The target is the small subunit of 3-isopropylmalate dehydratase, an enzyme of leucine biosynthesis. Its binding site is largely helical, with flanking loops, and mixes nonpolar side chains with charged and polar ones.

Target sequence: MKGKVWKFGDDVDTDAVIPGRYLIMNTPEELAAHAFEGVRPEFPKKVQENDIIVAGNNFGCGSSREHAPLALKGTKIGCVIAKSFARIFFRNAINIGVPLMECPDTDRIDDGDTLEVDLATGVIKNITKGEQYQATPLPDFVRGIVNSGGLIEYAKKMVE

The starting design is a helical minibinder of 89 residues: EREDALEDLRDYLKRIAKEASPASYKKIYRGFKLIKKQGEERLAEEEDLDEKARKIIEDVIESMDDQALLYNSLAREEKKEEEEEEEEQ

A model of the two together, with the target as the first chain:
Amino acid sequence: MKGKVWKFGDDVDTDAVIPGRYLIMNTPEELAAHAFEGVRPEFPKKVQENDIIVAGNNFGCGSSREHAPLALKGTKIGCVIAKSFARIFFRNAINIGVPLMECPDTDRIDDGDTLEVDLATGVIKNITKGEQYQATPLPDFVRGIVNSGGLIEYAKKMVE
Amino acid sequence: EREDALEDLRDYLKRIAKEASPASYKKIYRGFKLIKKQGEERLAEEEDLDEKARKIIEDVIESMDDQALLYNSLAREEKKEEEEEEEEQ
Repeated sequence: MKGKVWKFGDDVDTDAVIPGRYLIMNTPEELAAHAFEGVRPEFPKKVQENDIIVAGNNFGCGSSREHAPLALKGTKIGCVIAKSFARIFFRNAINIGVPLMECPDTDRIDDGDTLEVDLATGVIKNITKGEQYQATPLPDFVRGIVNSGGLIEYAKKMVE
Repeated sequence: EREDALEDLRDYLKRIAKEASPASYKKIYRGFKLIKKQGEERLAEEEDLDEKARKIIEDVIESMDDQALLYNSLAREEKKEEEEEEEEQ
């Protein structure tokens, strides 16, 4: 996919992704309207399909609540690229159907850069800078779940 | 922690359940079992699978039993609610 970068730092917790006051909401569309609202208020208003979140270490730390990946799913972002992820957030994002990859070179990517990302190979082309990075692609088994739109959608396809 | 993960997904799964029939829940339950089997076969077959990739697959497989149990419970709860509504009409 190809999209514009929304750059964040280290330790982006689940409250930064979706403020706790919205946890009574339970649909991707409702939550997406408030994604990053407390730390980046323009994000829910300007994010486009296939835009890319780029962050540092420990993305999705804090609460284990699914509302954070569910909010991101509702924004229709192409993927999240970070140096590392909190373990429970990583699993929940896969099961909800939010693509994500670890990449050690996220410091080289700037806010507003245009990236072309290949989830199967992990190749990230920075069109703005003329650079290329190698992320760790998700295992094929897990990519099948994410590409289907999440665990429930994949399960439905398996039995059709 | 196991209980926490189930509660975290409960509202989302309940919304999806309201859009599906009890027969659809049984299909999804079978789908979870097939996915689990597929993941276990991948772990057994992939000699070059590094430790991080293996843990990712294991984490997803582990969550499937919990998801299947929750989804089966939601299907039974939804069917019971439908029966009560029909009796009140």

All structures and outcomes here are computed predictions, with no laboratory measurement behind them. Each design mutates the parent sequence, the best binder so far, and is compared with it.

## Design 1

Gly31Thr alters a helix 2 residue grazing target Ala155, Met158 and Val159. In helix 3, Val60Gly and Tyr71Leu replace residues touching target Ile94 and Ile152, respectively. Together they are predicted to destabilize the complex greatly, and no reliable pose emerges. Crowding at 31 or lost nonpolar surface at 60 could be responsible.

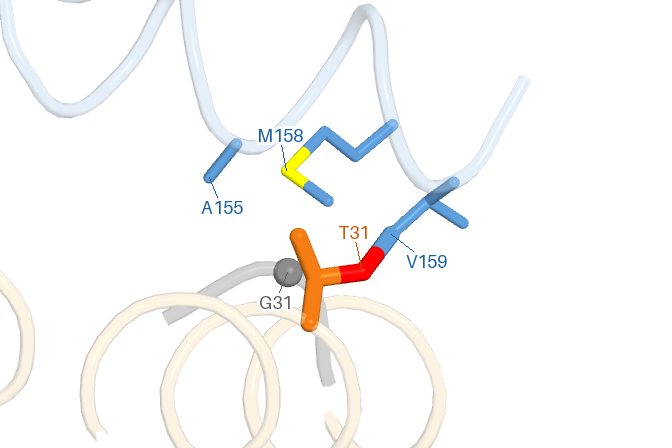
Gly31Thr beside target Ala155, Met158 and Val159, with the old side chain gray, the new one orange and target residues blue. Dashes in these pictures mark polar contacts in a single prediction; some don't hold up in repeat predictions, and the text doesn't count them.

## Design 2

Tyr12Leu replaces a helix 1 ring resting on target Pro28, Leu70 and Ile96. Predicted binding is about the same. Leucine finds no lasting contact, so the ring's packing appears dispensable.

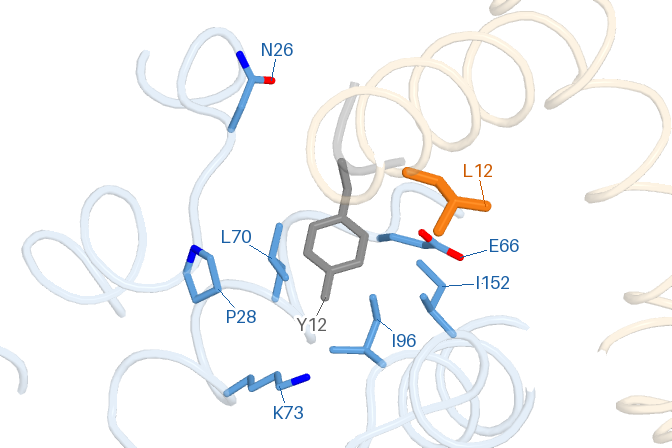
Tyr12Leu with target Pro28, Leu70 and Ile96.

## Design 3

Arg30His changes a helix 2 residue that brushes target Val159. The computed verdict is neutral. Histidine settles against that valine, but this peripheral contact seems to add little.

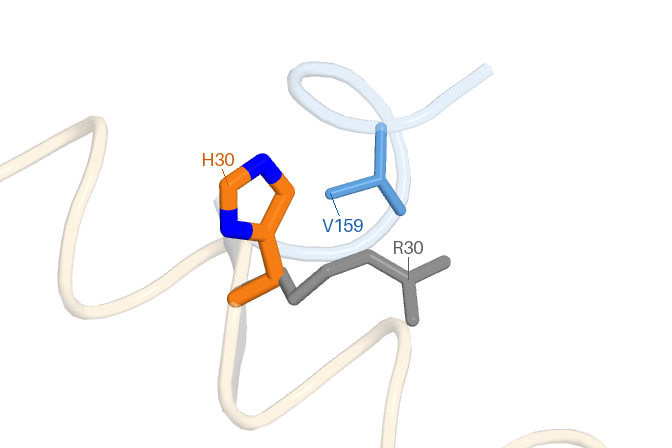
Arg30His beside target Val159.

## Design 4

Ile16Val shortens a helix 1 residue grazing target Ile152 and Lys156, Lys52Met removes helix 3's salt bridge to target Glu102, and Tyr71Arg replaces the ring on target Ile152. The prediction is essentially no change. Val16 meets target Ile152, Met52 lies against target Glu102, and Arg71 has no stable partner. Neither the bridge nor the ring appears essential.

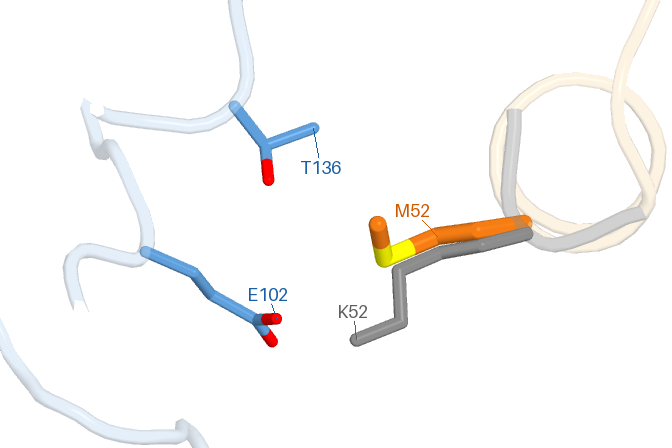
Lys52Met near target Glu102 and Thr136.

## Design 5

Arg15Leu, Leu34Phe and Asp59Asn alter one residue in each helix. Arg15 touches target Thr27, Leu34 touches target Met158, and Asp59 pairs with target Arg87 while resting on target Arg91. The modelled complex is strongly destabilized and has no dependable pose. Removing a negative charge beside two arginines is one plausible cause among the three mutations.

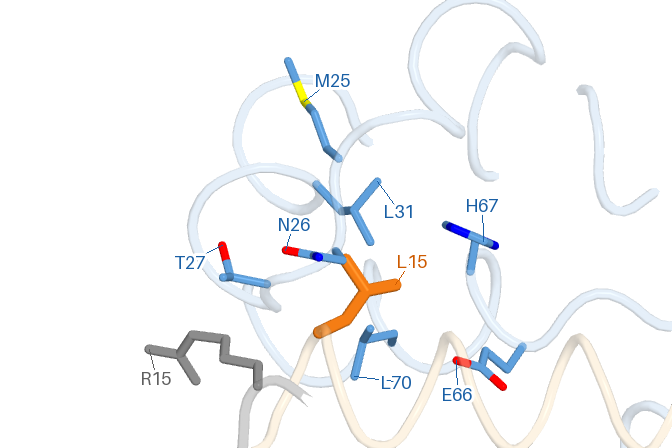
Arg15Leu, overlaid on the parent's pose, near target Thr27, Glu66 and His67.

## Design 6

Ile28Val trims a helix 2 side chain lying against target Lys156. Expected binding is much the same. Valine keeps the contact, suggesting that the extra carbon is unnecessary.

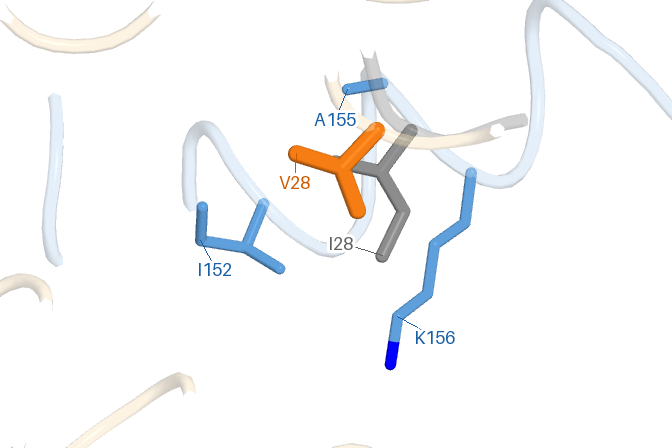
Ile28Val with target Ile152, Ala155 and Lys156.

## Design 7

Tyr12Phe removes the hydroxyl from the ring on target Pro28, Leu70 and Ile96. The predicted verdict is neutral. Phenylalanine retains only target Leu70, again suggesting a permissive position.

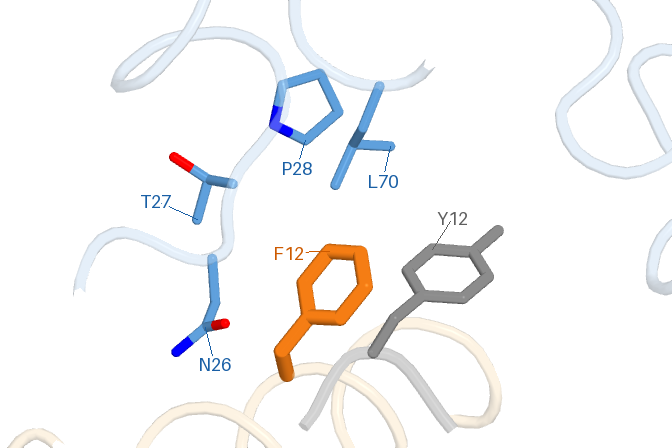
Tyr12Phe near target Pro28 and Leu70, with the old binder overlaid on the new pose.

## Design 8

Lys27Asp, Arg30Gln and Ile35Leu all fall in helix 2. Lys27 and Arg30 skim target Val159, while Ile35 nestles among target Phe141, Tyr154, Ala155 and Met158. The computed result is a loss, with no trustworthy pose. Leucine's different branching may fit poorly, although the charge changes could also matter.

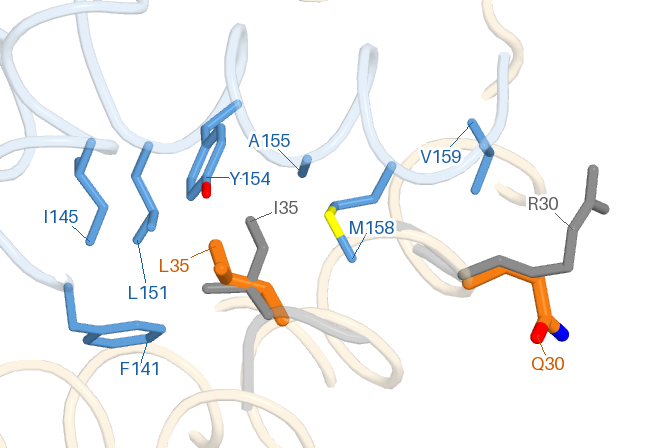
Ile35Leu and Arg30Gln with target Phe141, Tyr154, Met158 and Val159.

## Design 9

Ala17Gly, in a loop, and Ser24Glu, in helix 2, change residues without lasting target contacts. Ala53Asp changes a helix 3 residue grazing target Pro139. The combination is predicted to stabilize the complex and becomes the parent sequence.

Asp53 rests on target Pro139, while Gly17 and Glu24 remain free. Binder Arg15 and Ile16 now reach target His67 and Leu70, and binder Lys18 forms a salt bridge with target Glu153, though some other helix 1 contacts lapse. A more flexible loop may let that helix resettle, but no mutation can be credited individually.

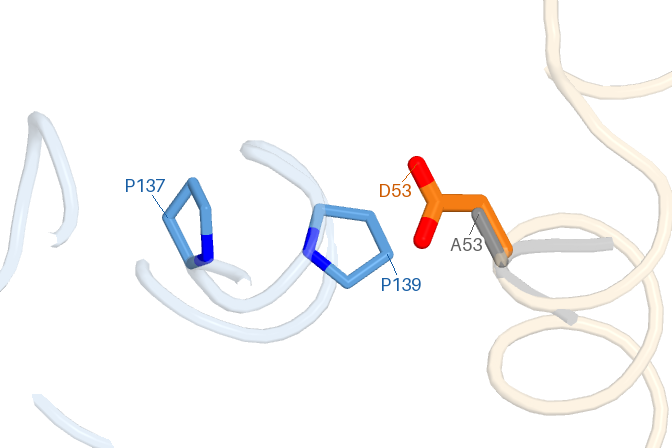
Ala53Asp beside target Pro137 and Pro139.

## Design 10

Lys27Phe, Ile28Arg and Asp59Glu replace residues contacting, respectively, target Val159, target Ile152 and Lys156, and target Arg87 through a salt bridge. Predicted binding is far weaker, and the pose is uncertain. Arg28 would bring positive charge beside the target lysine, a possible but untested explanation.

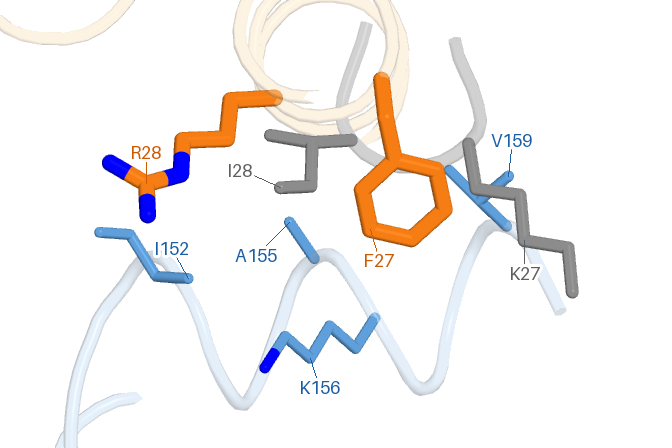
Ile28Arg and Lys27Phe with target Ile152, Lys156 and Val159.

## Design 11

Val60Lys replaces a valine that now sits on target Val142. The computed verdict is strongly unfavorable. Lysine hydrogen-bonds to target Asn95 and touches target Phe141, but these contacts probably cannot repay the cost of placing a charge in nonpolar surroundings near target Arg91.

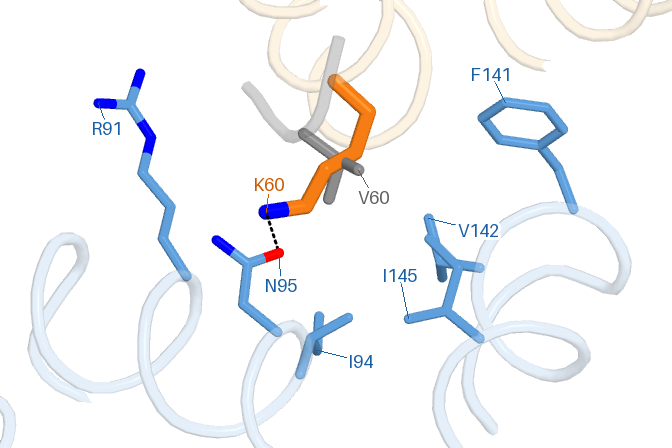
Val60Lys among target Arg91, Asn95, Phe141 and Val142.

## Design 12

Gln38Glu adds charge to a helix 2 residue that touches target Phe141 and hydrogen-bonds to target Tyr154. Lys52Met removes the bridge to target Glu102, and Ile57Val shortens a helix 3 residue on target Pro139 and Phe141. The prediction is a loss.

Glu38 and Val57 keep their partners, Met52 only grazes its own, and binder Val60 leaves target Val142. Since Met52 is tolerated in design 4, suspicion falls on the charge at 38 or reduced bulk at 57.

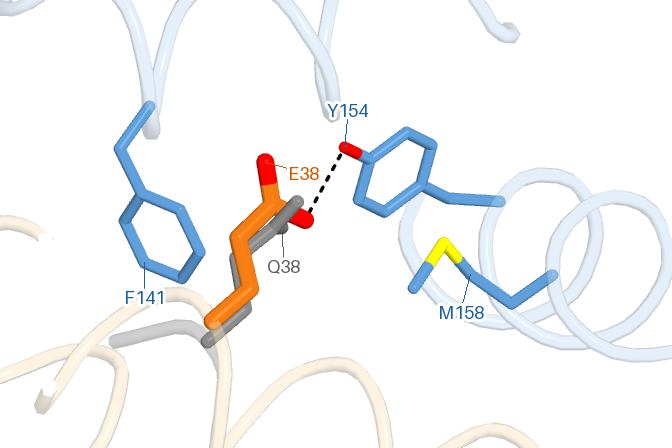
Gln38Glu with target Phe141, Tyr154 and Met158.

## Design 13

Ile56Thr puts a hydroxyl where helix 3 meets target Phe90, Pro139 and Val142. The modelled complex is about as stable as before. Threonine keeps these contacts, perhaps because it shares isoleucine's branching near the backbone.

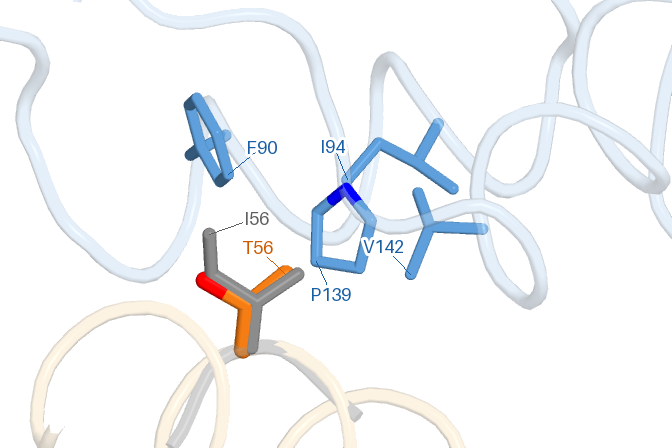
Ile56Thr against target Phe90, Pro139 and Val142.

## Design 14

Lys27Arg alters the contact with target Val159, Ile56Leu that with target Phe90, Pro139 and Val142, and Ile57Arg that with target Pro139 and Phe141. Expected binding is much weaker, without a credible pose. Arginine on a nonpolar patch is a likely liability, though leucine's shape may contribute.

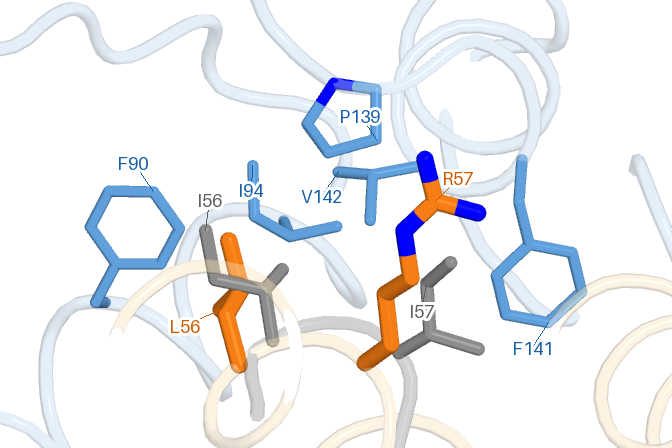
Ile56Leu and Ile57Arg with target Phe90, Pro139, Phe141 and Val142.

## Design 15

Leu13Pro changes a helix 1 residue skimming target Ile152, Phe32Tyr a helix 2 ring on target Leu151 and Ala155, and Val60Ile the contact with target Val142. The predicted verdict is neutral. Pro13 has no steady partner, Tyr32 preserves the ring's contacts, and Ile60 reaches target Ile94, Phe141 and Ile145. Position 60 apparently accepts extra bulk that stays nonpolar.

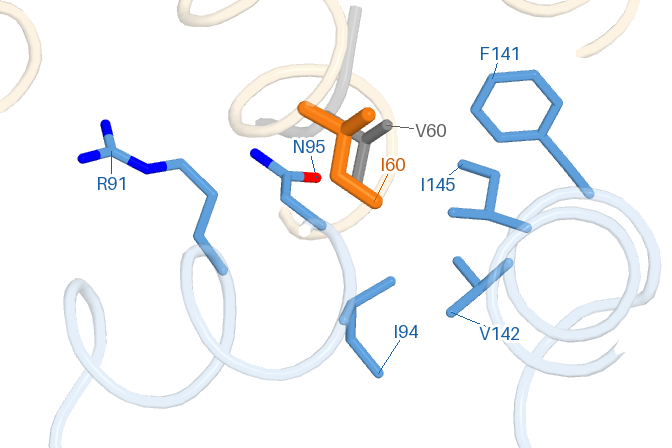
Val60Ile among target Ile94, Phe141, Val142 and Ile145.

## Design 16

Gly39Tyr adds a ring where helix 2 brushes target Phe141. The calculation shows no appreciable change. Tyrosine hydrogen-bonds to that residue's backbone and lies against it and target Ile145. However, binder Ile35 loses target Phe141 and binder Ile56 loses target Val142, so the gains may be offset.

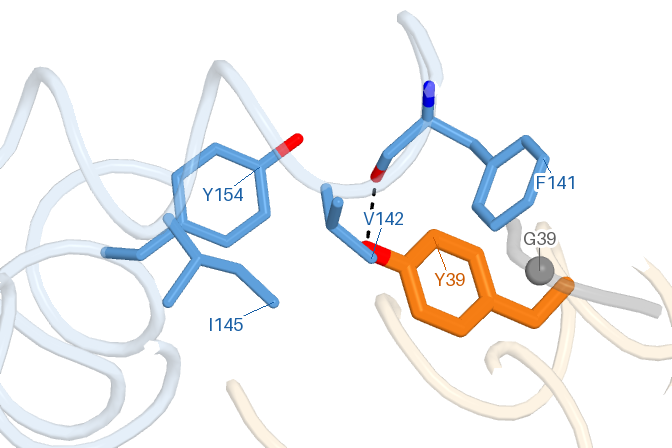
Gly39Tyr beside target Phe141 and Ile145.

## Design 17

Ser63Asn lengthens a helix 3 residue with no persistent target contact in the current parent. It is predicted to stabilize the complex and is carried forward.

Asn63 hydrogen-bonds to target Asn95 and leans on target Arg91. Binder Asp59 gains a salt bridge to that arginine, and binder Lys55 no longer lies near the like-charged target Arg87. The amide probably spans a gap that serine bridges unreliably.

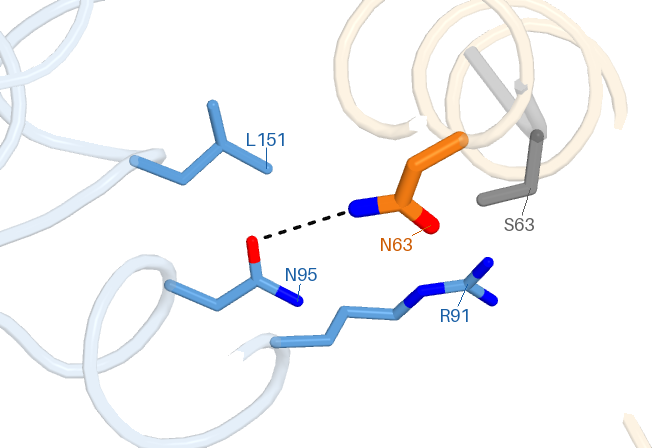
Ser63Asn with target Arg91, Asn95 and Leu151.

## Design 18

Tyr12Phe alters a ring now on target Glu66, and Ile57Thr the contact with target Pro139 and Phe141. Arg15Phe replaces an arginine that forms a salt bridge with target Glu66, hydrogen-bonds to target His67 and touches target Asn26 and Leu70. Predicted binding is far weaker.

Phe12 adds target Ile96, Phe15 packs broadly but forfeits the polar bonds, and Thr57 loses target Pro139. As Phe12 alone is neutral in an earlier parent, positions 15 and 57 are the likelier causes.

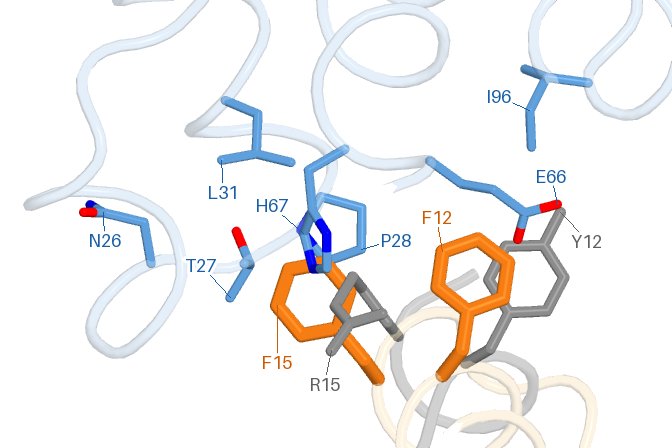
Arg15Phe and Tyr12Phe near target Asn26, Glu66, His67 and Ile96.

## What the target asks of a binder

The best binder is design 17, carrying Ala17Gly, Ser24Glu, Ala53Asp and Ser63Asn. Its interface is confidently modelled, and its predicted binding is far better than the starting design's.

Final sequence: EREDALEDLRDYLKRIGKEASPAEYKKIYRGFKLIKKQGEERLAEEEDLDEKDRKIIEDVIENMDDQALLYNSLAREEKKEEEEEEEEQ

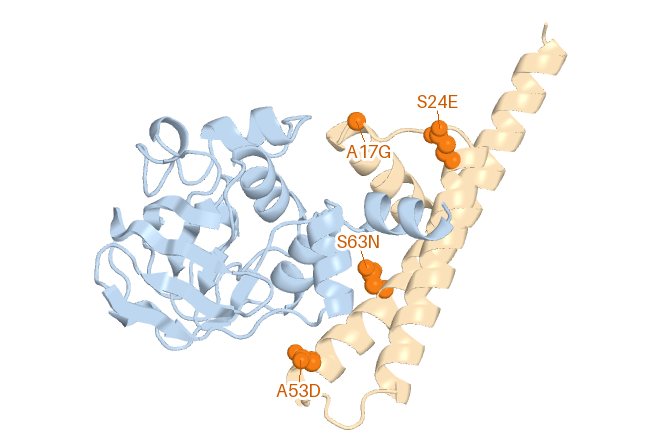
The final complex, with the target pale blue, the binder pale orange and side chains differing from the start as orange spheres.

The predictions favor a nonpolar center. Binder Ile56, Ile57 and Val60 cover the target patch around Pro139 and Phe141, while binder Phe32, Ile35 and Met64 meet the target helix bearing Leu151, Tyr154 and Ala155. Position 56 tolerates threonine, and position 60 accepts isoleucine but not lysine.

Around this center, they favor matched polar partners: binder Asn63 with target Asn95, binder Asp59 with target Arg91, binder Gln38 with target Tyr154, binder Arg15 with target Glu66, and binder Lys18 with target Glu153. Only Asn63 among these is supported by a single mutation.

Every design altering binder positions 15, 27, 57 or 59 is predicted to bind more weakly, though always alongside other mutations, so retaining those residues is prudent. Binder positions 12, 30 and 39 offer more freedom. The predictions argue against placing charge on the nonpolar patch, and against assuming that added contacts alone improve a design.